Q: The site on this thioesterase domain-containing protein mixes greasy leucine, isoleucine and tryptophan side chains with charged glutamates. How does a 70-residue minibinder cover the former while satisfying the latter?

Target: MTPADHPLPRVETELEIPFHDIDMMEVAWHGHYVRYLEIARCRLLESIEYNYPQMKASGYAWPVIDLRIRYAAPIRFAQRIRIEARISEWEHRLKVDYTIRCADSGKRLTRAWTIQVAVGLNDQEMCLASPPSLLERLIAWQETRS

Starting binder: QPISPENQRLVERVQRMVEEFARRNPGSPEARRLAIRFLRALANPRSQEDLRSALLQVILEVRRIARAAQ

Predicted structure:
Amino acid sequence: MTPADHPLPRVETELEIPFHDIDMMEVAWHGHYVRYLEIARCRLLESIEYNYPQMKASGYAWPVIDLRIRYAAPIRFAQRIRIEARISEWEHRLKVDYTIRCADSGKRLTRAWTIQVAVGLNDQEMCLASPPSLLERLIAWQETRS
Amino acid sequence: QPISPENQRLVERVQRMVEEFARRNPGSPEARRLAIRFLRALANPRSQEDLRSALLQVILEVRRIARAAQ
């Protein structure tokens, strides 16, 4: 296995924007963007087998504690979007970076990130370092890509 | 507290990875940082879980450094 074969997890998710997400100006309302990010994040976490069921089974909740959404262009009625989600930080917090593009043109519409931290379900304490359950899934995921 | 058998095997794995990196990259600041991080993981861990987390992070760091060198 070469060093170049140890990537960080990344997925793409395609969505067609439903009619009821569109406001009077024929663009997606800003509040729905958080849900689009959540859909992509769930696909990402599923790809490393560390989505909500695995997090709970490991004894942790992973609340989102911070996010940023930077709009470059609006999402319009009936537009199909492609959301890239990738893990960019894991040591003390789980940071996921997102890029939303028009599926047809490839034009970047949005850049975003979310930050989650592990909180023990039994003691309700925030973890200063990410727990082994996440780190083990990252290592295992990398080993299947060789 | 004594290191669990599972964590002892991880210590040995991480030690080999850090030593191999240092052999292939003598004098590099990355090799020094990895060695220090490994030793700090062994010093006064608060729990078996904290020790395991710190050791797994050394593995991920070695792989990140190797990936960045491509």

A: Mostly with its third helix. Binder L56, I59 and L60 cover a patch formed by target W90, P132, L135, L138 and I139, while binder R13, R37 and R52 pair with target E143, E91 and E136, respectively. All structures and binding effects here are computed, not measured.

Q: Is the binder with S53→I + R63→N + R64→Q predicted to improve on the start?

A: Yes, and it becomes the current lead. In the third helix, I53 still rests on target P132 but loses serine's hydrogen bond to the target S130 backbone. N63 gives up a salt bridge to target E143 while still hydrogen-bonding to Q142. Where R64 only grazed target W90, Q64 hydrogen-bonds to it and lies against P7 and L8. Shorter, neutral side chains may fit better here, though the credit is shared.

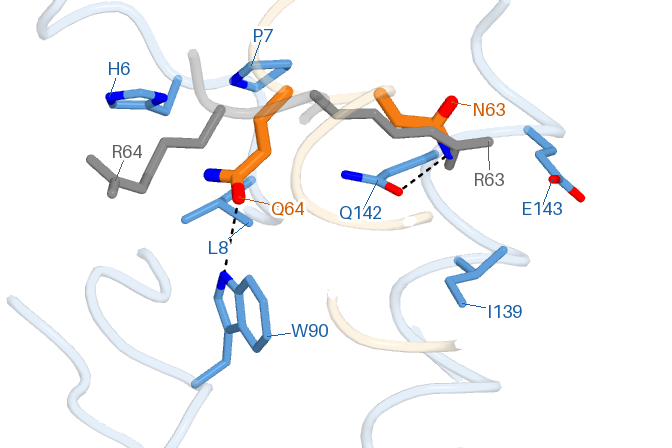
R63→N and R64→Q near target W90, Q142 and E143, with old side chains gray, new ones orange and target residues blue. The close-ups each come from a single predicted structure, whose polar contacts are dashed; the text goes by what most predictions agree on, which may be fewer bonds.

Q: Would R13→K + L60→S strengthen predicted binding?

A: No, it would weaken sharply, leaving no reliable pose. Lysine keeps the charge facing target E143, so the likelier cause is serine, too small and polar to replace L60 against target W90, L135, L138 and I139.

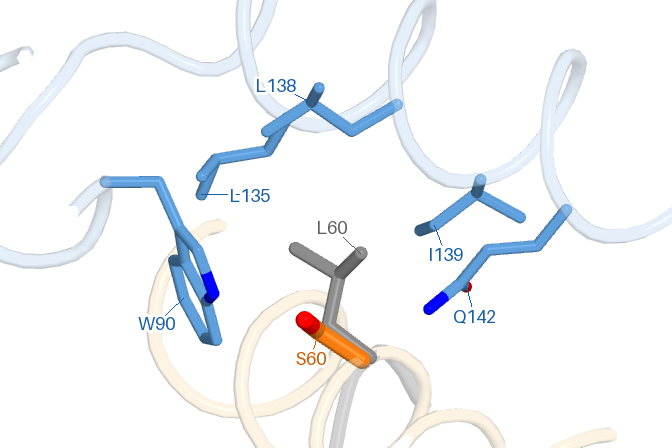
L60→S overlaid on the lead's pose, near target W90, L135, L138 and I139.

Q: Up, down or flat: predicted binding after R13→A + L60→E + R67→M?

A: Far down, with no trustworthy placement. In the lead's arrangement, E60 would bury a charge in the greasy patch, A13 could not pair with target E143, and M67 would replace an arginine resting on target P7 and R145.

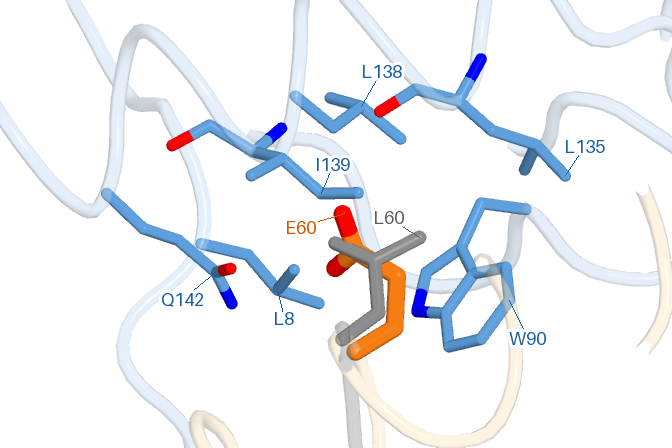
L60→E overlaid on the lead's pose, near target W90, L135 and I139.

Q: What does E49→W + R52→I do to predicted binding?

A: It weakens it. W49 leans on target P132, which E49 only brushed, but I52 nearly leaves that proline and loses the salt bridge to target E136. The added packing apparently cannot compensate.

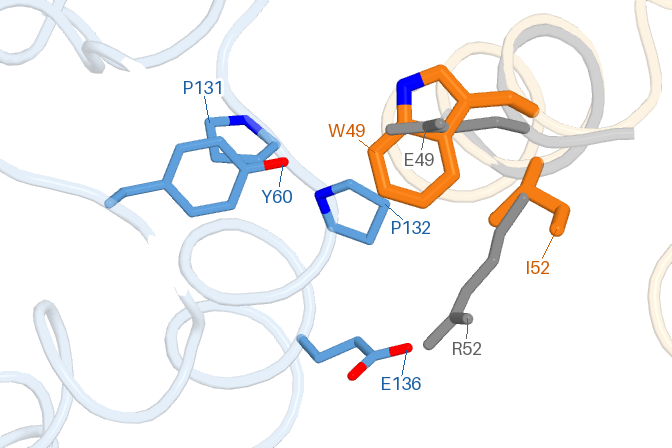
E49→W and R52→I near target Y60, P132 and E136.

Q: Is R13→M + R52→E + Q64→K + R67→N a predicted improvement on the current lead?

A: No, a large step backward, and its placement is uncertain. It removes the arginines paired with target E143 and E136, and E52 could repel the latter. Contacts around target P7 and W90 are also at risk.

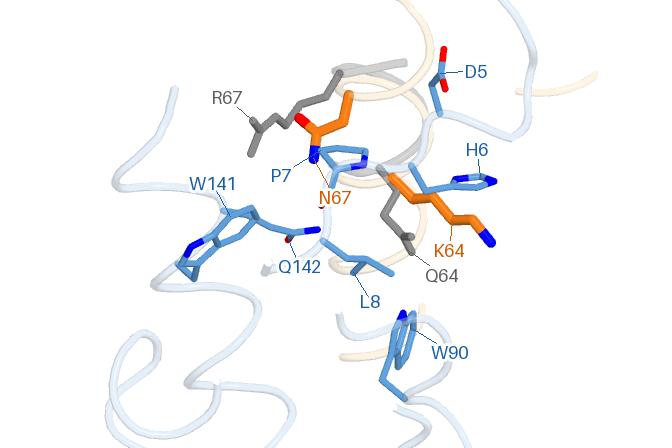
R67→N and Q64→K overlaid on the lead's pose, near target P7, L8 and W90.

Q: If the binder carried L56→V + N63→L, would modelled binding get stronger?

A: No, much weaker, without a dependable pose. Valine may be too short to span target P132, L135, E136 and I139 as L56 does, and leucine's side chain cannot hydrogen-bond to target Q142.

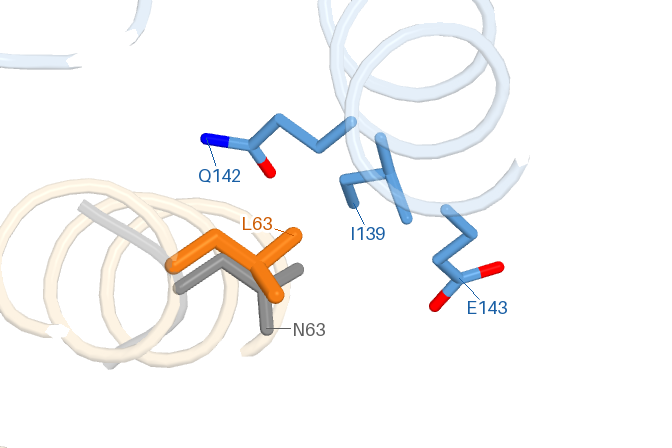
N63→L overlaid on the lead's pose, near target I139, Q142 and E143.

Q: Does R52→Q + N63→H + R67→Q send predicted binding up, down or nowhere?

A: Down. Q52 reduces the salt bridge with target E136 to a hydrogen bond. H63 bonds to target E143 instead of Q142, which also loses its bond to the binder's L60 backbone. Q67 keeps target P7 but leaves R145. The weaker hold on E136 and Q142 may explain the drop.

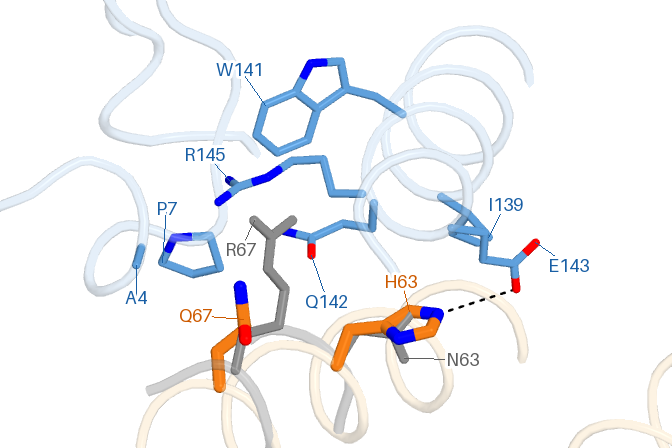
R67→Q and N63→H near target P7, Q142, E143 and R145.

Q: What is the expected consequence of R37→W + L60→F + N63→H + Q64→E?

A: Much weaker binding, with no credible pose. W37, in the second helix, cannot form R37's salt bridge to target E91. F60 may crowd the leucine's niche, and the hydrogen-bonding partners of target Q142 and W90 change too, so no single cause stands out.

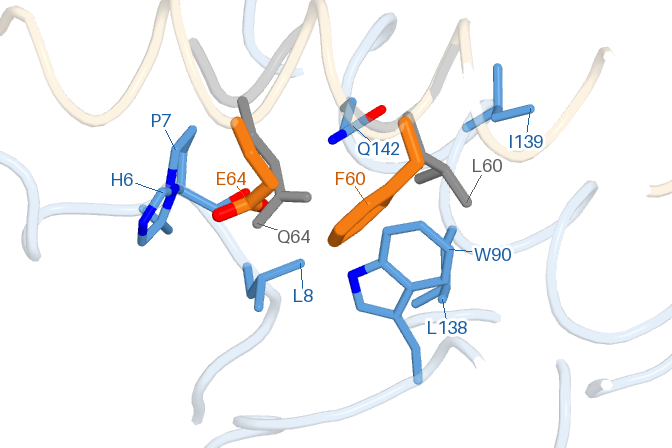
L60→F and Q64→E overlaid on the lead's pose, near target L8, W90 and L138.

Q: Is A43→L + N63→R predicted to beat the current lead?

A: No, it falls behind, and its pose is doubtful. Binder A43 sits in a loop with no lasting target contact. Restoring the long arginine may disturb the fit against target Q142, though the loop mutation could also matter.

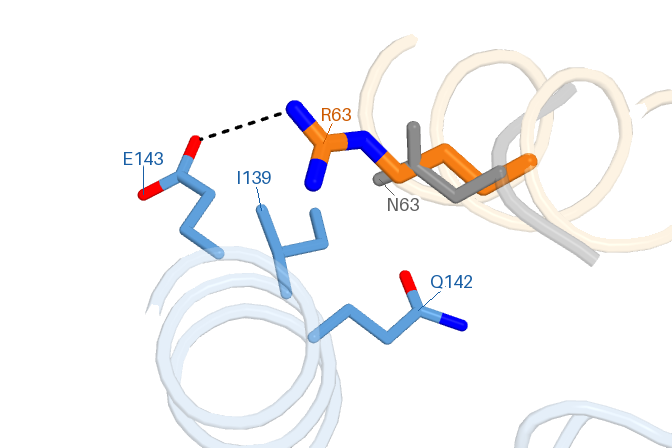
N63→R near target I139, Q142 and E143.

Q: Would E49→P + I59→L + L60→E + R67→Y tighten predicted binding?

A: No, it would loosen, with no settled pose. Glutamate is again a poor chemical match for L60's greasy surroundings. Proline may strain the third helix, while the other mutations alter residues touching target I139 and P7.

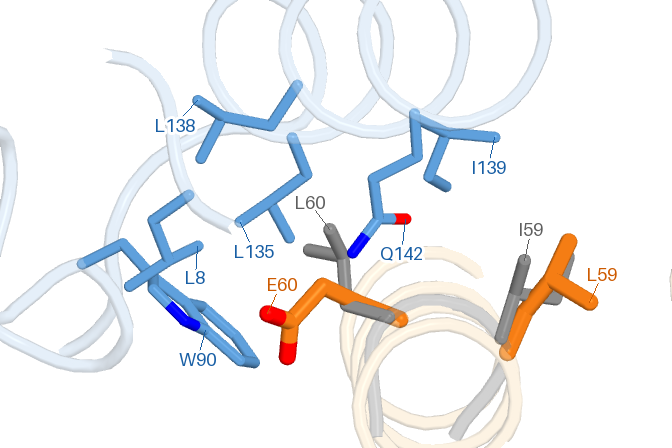
L60→E and I59→L overlaid on the lead's pose, near target W90, L135 and I139.

Q: Up, down or flat in the predictions: L60→P + N63→D + Q64→N?

A: Steeply down, and the binder cannot be placed reliably. Proline removes leucine's packing and probably kinks the helix. D63 would bring negative charge near target E143, and N64 may fall short of target W90.

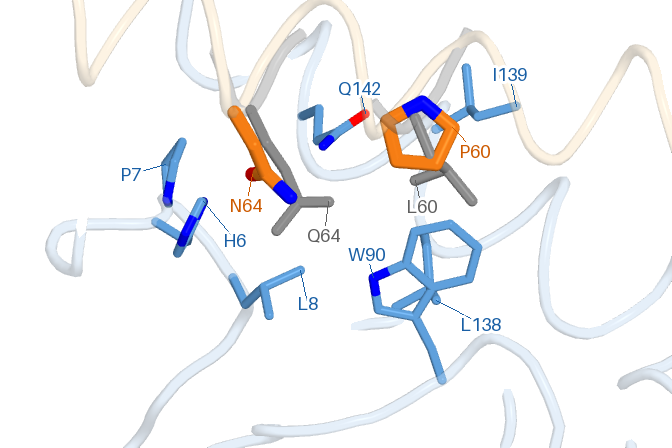
L60→P and Q64→N overlaid on the lead's pose, near target W90, L138 and Q142.

Q: How does R13→E + E49→M + N63→D + A68→I affect modelled binding?

A: It becomes far weaker, with no convincing pose. E13 and D63 would both place acids near target E143, plausibly turning attraction into repulsion. Binder E49 and A68 had only glancing contacts to lose.

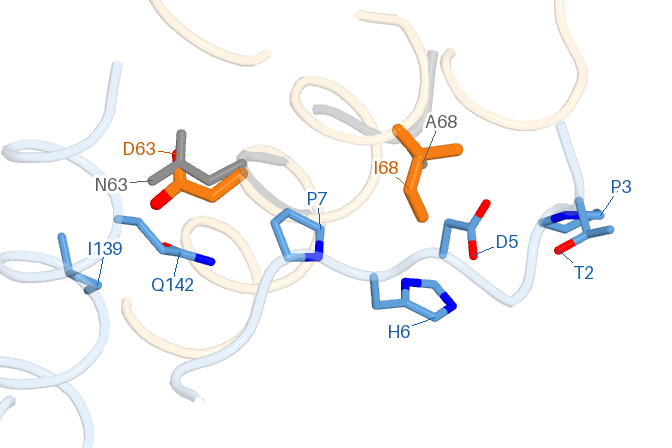
N63→D and A68→I overlaid on the lead's pose, near target D5, P7 and Q142.

Q: Is M17→K a predicted improvement?

A: Yes, and it becomes the current lead. M17, in the first helix, had no stable target contact, whereas K17 forms a salt bridge to target E143. As a lone mutation, it gives direct support for positive charge here.

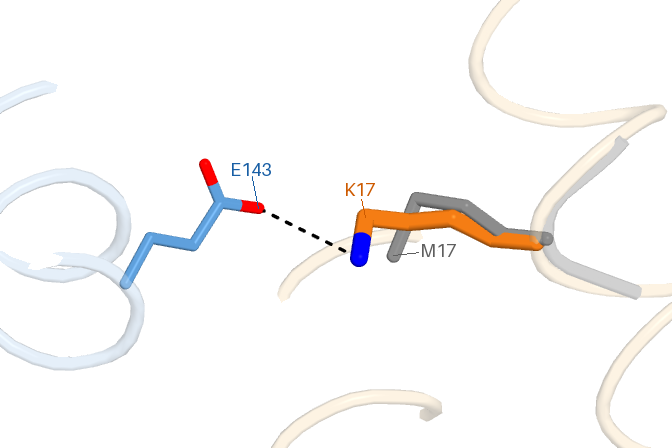
M17→K beside target E143.

Q: With E61→R + A68→E, would expected binding get stronger?

A: Yes, and both carry forward. E61 only skimmed target W90, while R61 lies against it and forms a salt bridge with target E91. E68 gains contact with target P7, which A68 lacked. The charge reversal is a plausible driver, but it is not isolated.

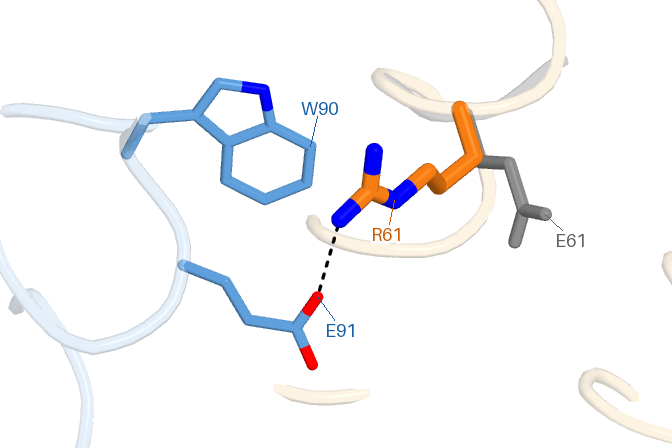
E61→R beside target W90 and E91.

Q: Which way does predicted binding move after N25→F + L34→N?

A: Up, making this the current lead. Neither the loop position 25 nor the second-helix position 34 holds a target contact, before or after. Binder L60 gains packing on target Q142, while binder R37 loses its salt bridge to target E91 and binder E49 leaves target P132. These shifts do not clearly explain the gain.

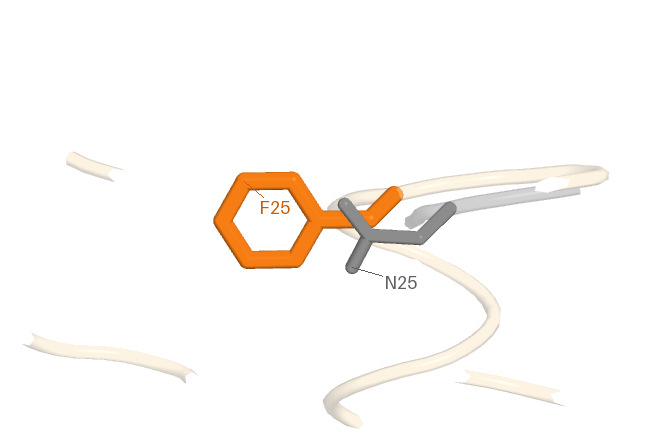
N25→F, with no target residue close enough to draw.

Q: What follows for predicted binding from L56→Q + N63→G + R67→V?

A: It weakens greatly, leaving no reliable pose. Q56 puts a polar group on the greasy patch, and glycine removes N63's hydrogen bonds, now to target Q142 and E143. Valine cannot reproduce R67's bonds in this lead to the backbone of target A4, H6 and Q142.

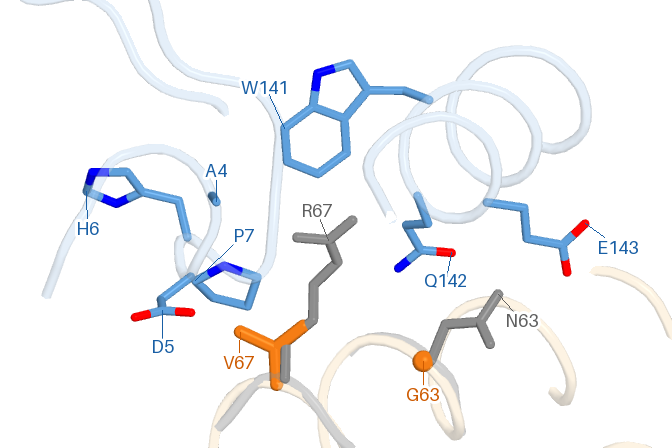
R67→V and N63→G overlaid on the lead's pose, near target A4, H6, Q142 and E143.

Q: Is V14→A + Q15→R + E30→A + R52→K predicted to improve on the current lead?

A: Yes, and all carry forward. K52 preserves arginine's packing on target P132 and salt bridge to E136. The other positions, in the first and second helices, stay off the target, so the contacts leave the gain unexplained.

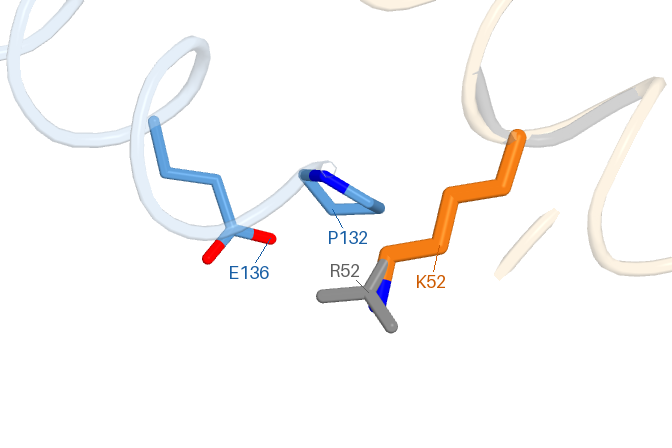
R52→K beside target P132 and E136.

Q: Which design is best overall?

A: That one, with a confidently modelled interface and predicted binding far better than the start: QPISPENQRLVERARRKVEEFARRFPGSPAARRNAIRFLRALANPRSQEDLKIALLQVILRVNQIAREAQ

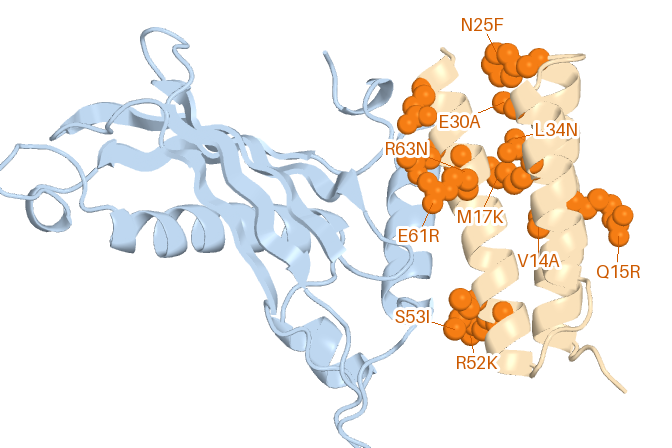
The final complex, with the target pale blue, the binder pale orange and side chains that differ from the start as orange spheres.

Q: What does this target want from a binder?

A: The predictions favor a hydrophobic center, with binder L56 and L60, flanked by I53 and I59, covering the patch from target W90 to I139. Around it they favor positive charges: R13 and K17 for target E143, lysine or arginine at 52 for target E136, and R61 for target E91. Toward the helix's end, they favor neutral amides, N63 for target Q142 and Q64 for target W90, with R67 reaching the target backbone.

They disfavor shrinking the central leucines or making them polar, an aromatic or proline at 60, and acids at binder 13, 52 or 63. Those warnings all come from combined mutations, so each position's share remains an inference.